# An antibody Fv against a TusA-related sulfurtransferase

The target was a TusA-related sulfurtransferase from Clostridium gasigenes.

Target sequence: MILIDGRGLSCPQPVVLTKKGLVEDKKGIDILVDCNTAKQNIIRYCEGVGYKVTIESKDEDILLKIRK

Starting Fv, numbered sequentially along each chain: VH: QVQLVQSGAEVKKPGASVKVSCKASGYTFTSLSISWVRQAPGQGIEWMGWIQPFGGITNYAQKVQGRVTMTTDRSTSTAYMDLRSLRSDDTAVYYCARHDYRKSESGSGSYGMGVWGQGTTVTVSS VL: DVVMTQSPLSLPVTLGQPASISCRSSQSLVDDMGNTRLNWFQQRPGQSPRRLIYKASNRDSGVPDRFSGSGSGTDFTLKISRVEAEDVGFYYCMQTLQTPYTFGGGTKVEIK

Predicted structure:
């Protein structure tokens, strides 16, 4: 799966990167975020277009694993 | 092993431009953002900006906004920092540094800049 | 911008003795997830910076346990419990709460 660094980005850039990543790999992507707003926005977008999002938190960051 | 290897030292005159390269190896280049920082002789470290290679998204420090362009080339796994309209106070060692992420345990999570290039000395003098 | 202030600027220390470096930020470095976005770096003479501490108190991999970080909010400390000759160099704190990422002015550690 493609891993994308979405940390340090202001709205709406994390969602824009998510959309671009899903164009490149329709089966899914992994994306890193560093704030709750980015997390919630990505989840809302992905579930709205038919993806499931698994959240994995480790130490400093949130990994969103996005799968069909 | 993860490495960032930078281009060699440069000597420039005021008003010129410099483009420093940073070739990455040992990881998937497009996955993690790269920051550029500089350190003037005998002084501290100044962050210049970063680029997210997958999307090409940049964020530049205000002090260099308008004079800096950061780009990447996926095919060569290389990041570039182009600084224009050079002044004598741009004399510094320029570093690229990768923002870190570790998926495995016991390990460290990372809030950026865990892997550094060797530095590129840029001297601006008449 | 978040201003990072380090003290002292120069820290002469006797081998085997402790060293303590202070860093203060102009605003809290705690993010909306409760993480403290403060890092410590070491720069030995002629070398690139090396990260020692992340999240204010966590040692990076391979960093000797004589290095420790503490503090929260706006006040942070890096301690070296017993200074060794290889610890000579500059030490910097850095915040990654928001761009521009900013560094403290640095502290030179040297053996007296």

Every structure here was computed, and every statement about binding was inferred from those structures, with nothing measured.

## CDR-H1 and the target's first strand

Let's begin with VH S33R and VL Y54P. The serine's backbone had hydrogen-bonded to the target's D5, while the tyrosine grazed its D59 and E60. According to the structural model, the pair decreased binding. The arginine formed a salt bridge with D5 but sat near the target's R7, so repulsion may have offset the gain. The proline made no lasting contact and could also have been responsible.

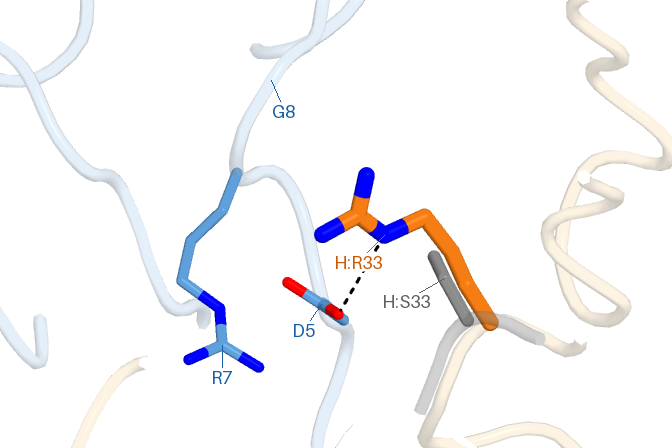
VH S33R beside the target's D5, R7 and G8, with the old side chain gray, the new one orange and target residues blue. These views use one predicted model apiece and draw its polar contacts as dashes; the text follows the consensus of the predictions, so the two can differ.

## CDR-L1 around the target's C35 and I62

The next design combined VH R102K, at a position with no stable target contact, and VL M33L, where methionine had packed against the target's C35 and I62. Interaction was predicted to be favoured, and this became the current lead. The lysine still made no lasting contact, but leucine kept both partners and added the target's D34. Its branched shape probably suited this patch, though neither swap was tested alone.

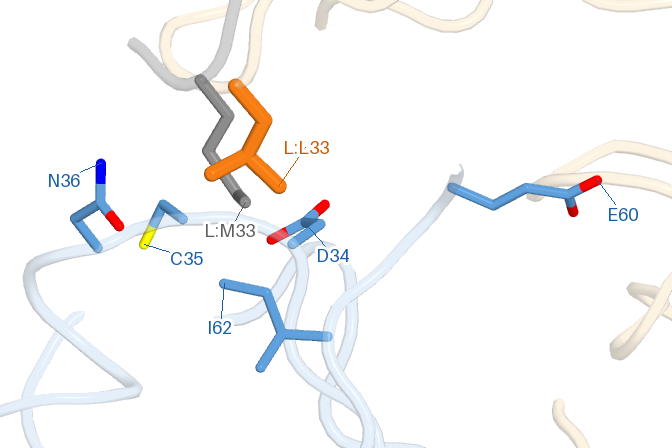
VL M33L among the target's D34, C35, N36, E60 and I62.

Then came VL L33H, replacing that leucine, and VL R37W, replacing an arginine salt-bridged to the target's D61. Adding them was expected to make binding much weaker. No reliable pose emerged, so we can only infer why: a greasy contact had turned more polar, and a useful charge had become a bulky ring.

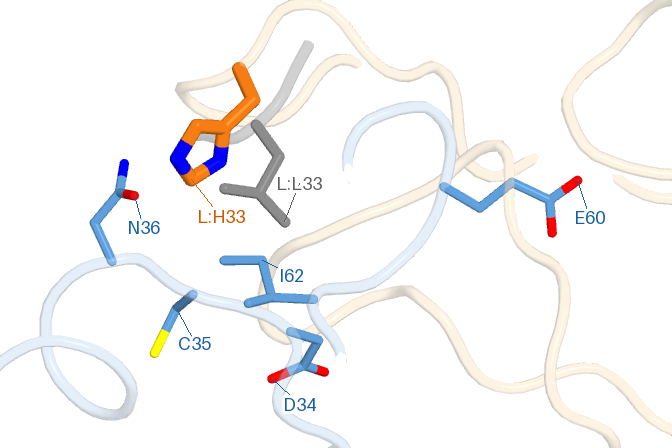
VL L33H, laid onto the earlier design's pose, with the target's D34, C35, N36, E60 and I62.

## The heavy-chain loops

Now consider VH F54Q with VL K55D. The phenylalanine had lain against the target's I2, I4, K20, G21 and E24, and the lysine had hydrogen-bonded to the backbone of its D59. In the model, binding decreased sharply, again without a trustworthy pose. Glutamine presumably could not replace the ring's broad surface, and aspartate would have brought negative charge to an acidic loop.

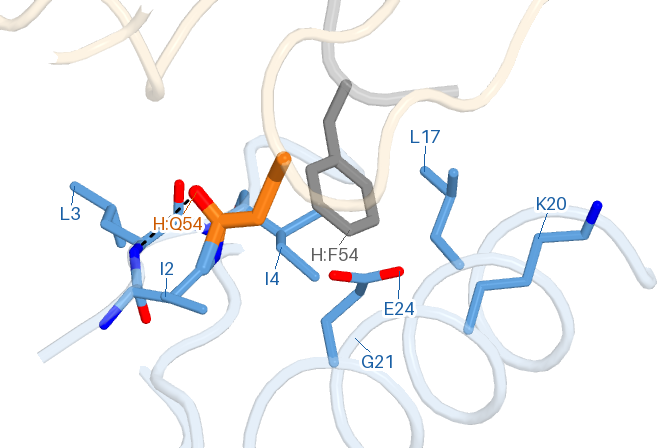
VH F54Q with the target's I2, I4, L17, K20, G21 and E24.

Another design paired VH S31M with VH Y111D. The serine had packed on the target's L3 and hydrogen-bonded to the backbones of L3 and D5. The tyrosine had rested on the target's R7, its backbone bonded to D61. The predicted interaction was disfavoured. Methionine lost only the L3 hydrogen bond, while aspartate scarcely reached R7. A short acid was probably a poor match so near the target's own acidic residues.

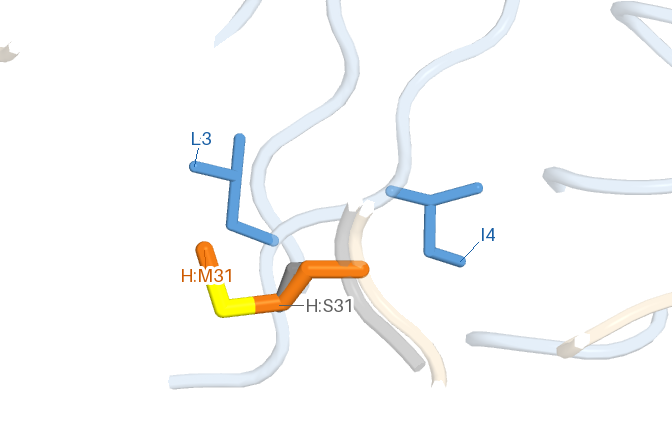
VH S31M beside the target's L3 and I4.

Within CDR-H3, VH Y101Q replaced a ring touching the target's L3 and L32, and VH S110A replaced a serine against its E60. These were expected to make binding weaker. Glutamine kept only L3, and alanine's backbone bonded to the target's R7. New polar contacts from VL to the acidic loop did not compensate, perhaps because the two leucines needed hydrophobic cover.

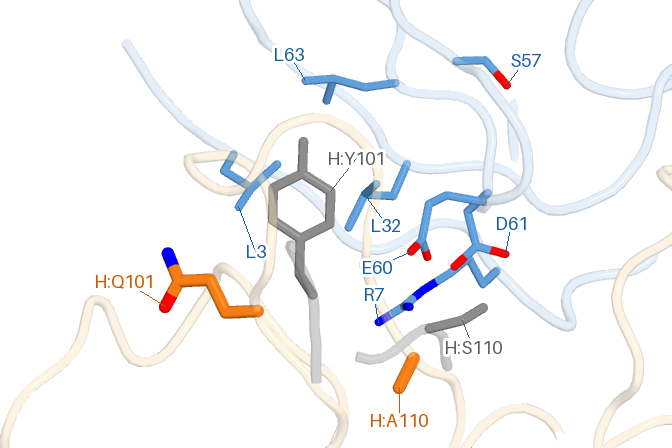
VH Y101Q and VH S110A near the target's L3, R7, L32, E60 and L63.

Next were VH I57Y, where isoleucine had touched the target's L9, Q13 and L17, and VH Y111R, at the tyrosine resting on its R7. According to the model, binding increased, and both swaps entered the current lead. The new tyrosine kept the same three partners. Arginine still packed on R7 and added a salt bridge to the target's D34, a plausible source of the gain that also fitted aspartate's poorer showing there.

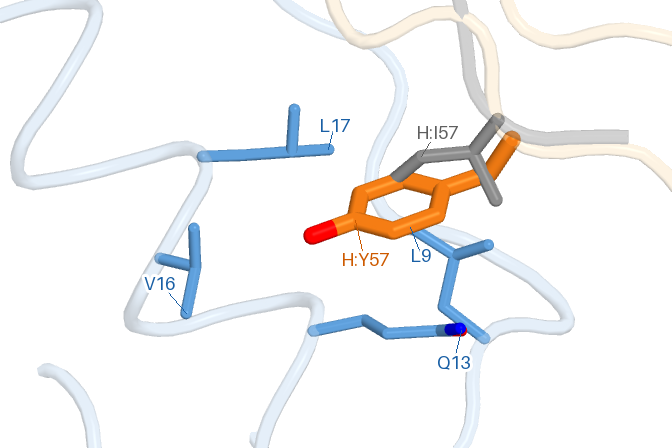
VH I57Y against the target's L9, Q13, V16 and L17.

We returned to the phenylalanine lying between the target's first strand and helix with VH F54S, alongside VH G107L at a glycine that brushed the target's E60. Interaction was predicted to be strongly disfavoured. Serine kept none of the ring's packing, making just a backbone hydrogen bond to the target's K20, and leucine found no steady partner. Two designs lacking this ring had now fared badly, suggesting it was an anchor, although each carried another swap.

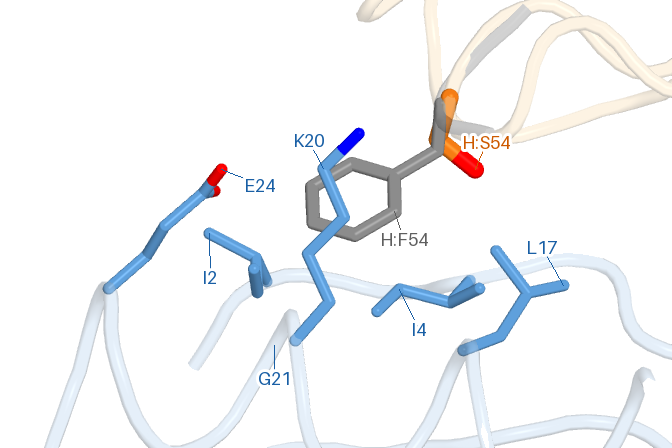
VH F54S with the target's I2, I4, L17, K20, G21 and E24.

## CDR-L1 and the target's acidic loop

On the light chain, VL D32M replaced an aspartate against the target's C35. VL N35R replaced an asparagine that packed on the target's E60 and bonded to its backbone. The expectation was weaker binding. Arginine retained those contacts and added a salt bridge to the target's D61, but methionine lost touch, and VL K55 lost its bond to the target's D59. Those losses may have outweighed the new bridge.

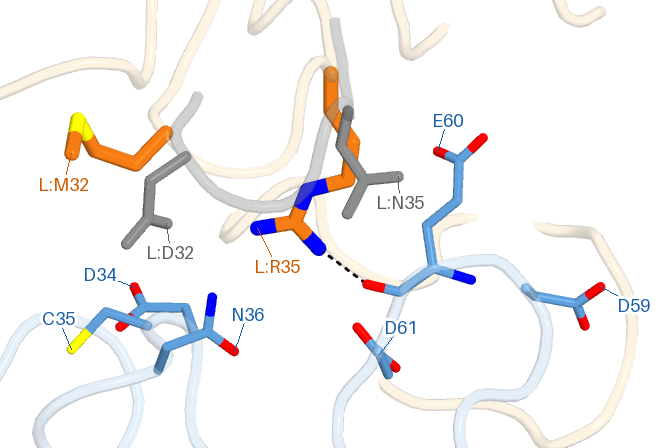
VL N35R and VL D32M near the target's D34, C35, N36, D59, E60 and D61.

VL N35Y changed the same asparagine, together with VH S31A at the serine beside the target's L3 and D5. Modelled binding decreased. Tyrosine engaged the target's D59 as well as E60, while alanine lost the L3 hydrogen bond and VH F54 slipped off the target's I2. The contacts did not clearly explain this, though neither larger residue at VL 35 had accompanied an improvement.

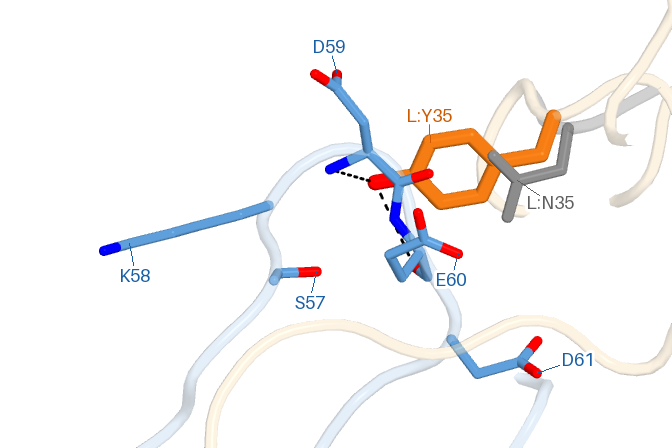
VL N35Y along the target's S57, K58, D59, E60 and D61.

## The hydrophobic patches and their polar edges

VH G55A altered a glycine that skimmed the target's L17 and K20, while VH Y57I restored isoleucine where tyrosine touched its L9, Q13 and L17. The predicted interaction was essentially unaffected, so the current lead stayed. Alanine remained marginal, and isoleucine held L9 and Q13. This tolerance suggested that VH Y111R had supplied most of the earlier gain.

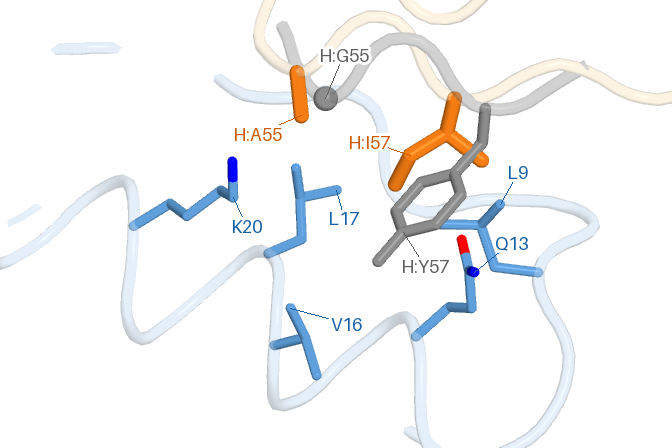
VH Y57I and VH G55A beside the target's L9, Q13, V16, L17 and K20.

Then VH Y101F changed the ring on the target's L3 and L32, and VL K55Q changed the lysine bonded to its D59 backbone. Binding was expected to be little different, and neither was kept. Phenylalanine held both leucines and reached the target's L63, and glutamine preserved the hydrogen bond. Apparently neither the tyrosine's hydroxyl nor the lysine's charge was essential.

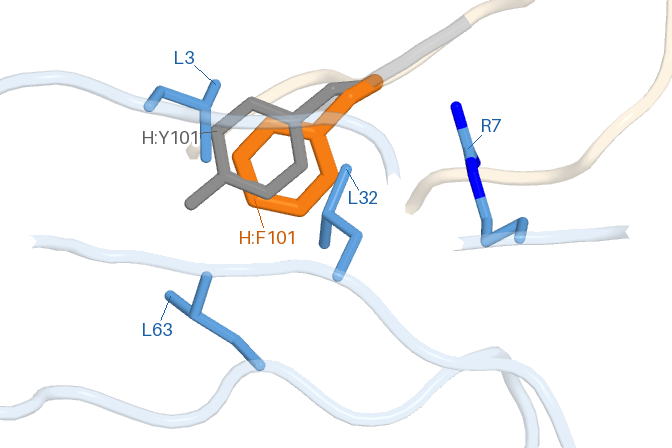
VH Y101F among the target's L3, R7, L32 and L63.

VH H99P, at a histidine only lightly touching the target's D5 and R7, came with VL L33N, at the leucine on its D34, C35 and I62. The model showed a large decrease in binding. Asparagine left I62 and only grazed the other two. Proline stayed peripheral, but neighbouring VH D100 lost its backbone bond to the target's R7. Both lost hydrophobic packing and a distorted CDR-H3 were plausible causes.

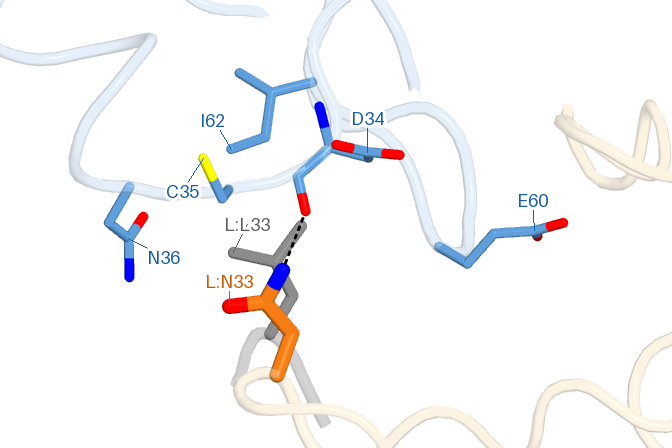
VL L33N with the target's D34, C35, N36, E60 and I62.

Another design joined VH S33T, at the serine whose backbone bonded to the target's D5, with VL D60L, which had no steady target contact. Interaction was predicted to be favoured, making this the current lead. Threonine kept the backbone bond and added a second hydrogen bond to D5, while VH S110 and VL R37 gained bonds to the target's E60. A small hydroxyl probably suited D5 without bringing positive charge near R7. The leucine also stayed off the target, though an indirect contribution remained possible.

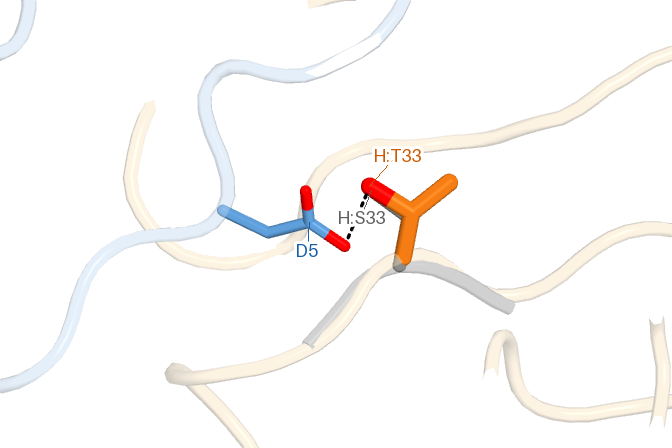
VH S33T beside the target's D5.

VH S31D revisited the serine at the target's L3 and D5, and VL R37K replaced an arginine now salt-bridged to both its E60 and D61. These were expected to make binding about the same, and were not carried forward. Aspartate lost the L3 hydrogen bond, and lysine bridged only E60. That hydrogen bond therefore seemed dispensable, and one salt bridge may have sufficed.

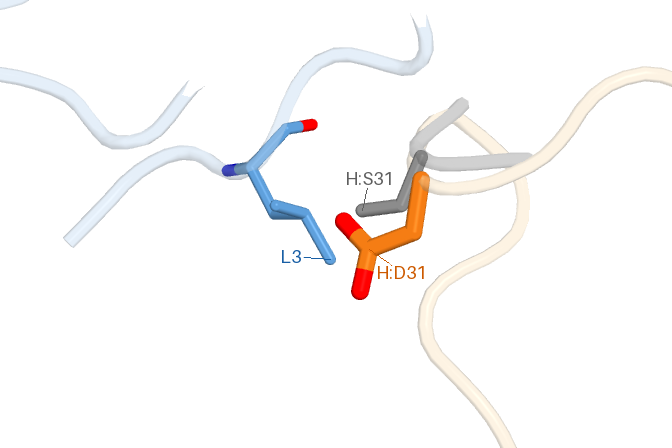
VH S31D next to the target's L3.

## The whole interface

The best design carried VH S33T, I57Y, R102K and Y111R, with VL M33L and D60L. It had a confidently modelled interface and was predicted to bind far better than the start.

Final sequence: VH: QVQLVQSGAEVKKPGASVKVSCKASGYTFTSLTISWVRQAPGQGIEWMGWIQPFGGYTNYAQKVQGRVTMTTDRSTSTAYMDLRSLRSDDTAVYYCARHDYKKSESGSGSRGMGVWGQGTTVTVSS VL: DVVMTQSPLSLPVTLGQPASISCRSSQSLVDDLGNTRLNWFQQRPGQSPRRLIYKASNRLSGVPDRFSGSGSGTDFTLKISRVEAEDVGFYYCMQTLQTPYTFGGGTKVEIK

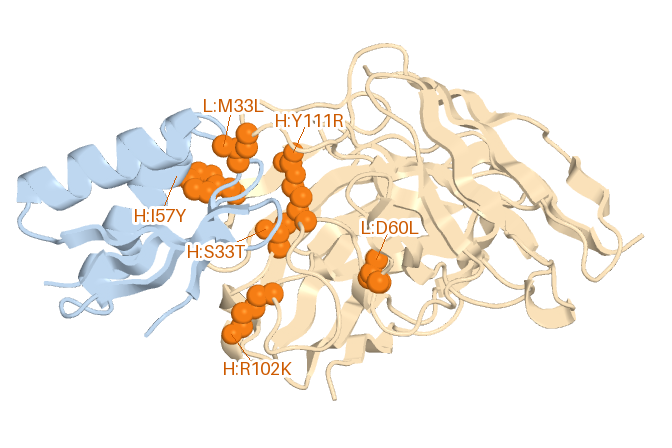
The final complex, with the target pale blue, the binder pale orange and side chains that differ from the start as orange spheres.

So what did this target want? Remembering that swaps always came in pairs, the predictions favoured hydrophobic side chains at three sites: phenylalanine at VH 54 against the target's I4 and helix, an aromatic ring at VH 101 over its L3 and L32, and leucine at VL 33 on its C35 and I62. VH 57 accepted tyrosine or isoleucine.

Around these, they favoured threonine at VH 33 for the target's D5, arginine at VH 111 for its D34, and a positive charge at VL 37 for its acidic loop, with the original D32 and N35 retained in VL. They argued against polar replacements at the three hydrophobic sites, acids at VH 111 or VL 55, and arginine at VH 33, where a salt bridge came with a like charge next door.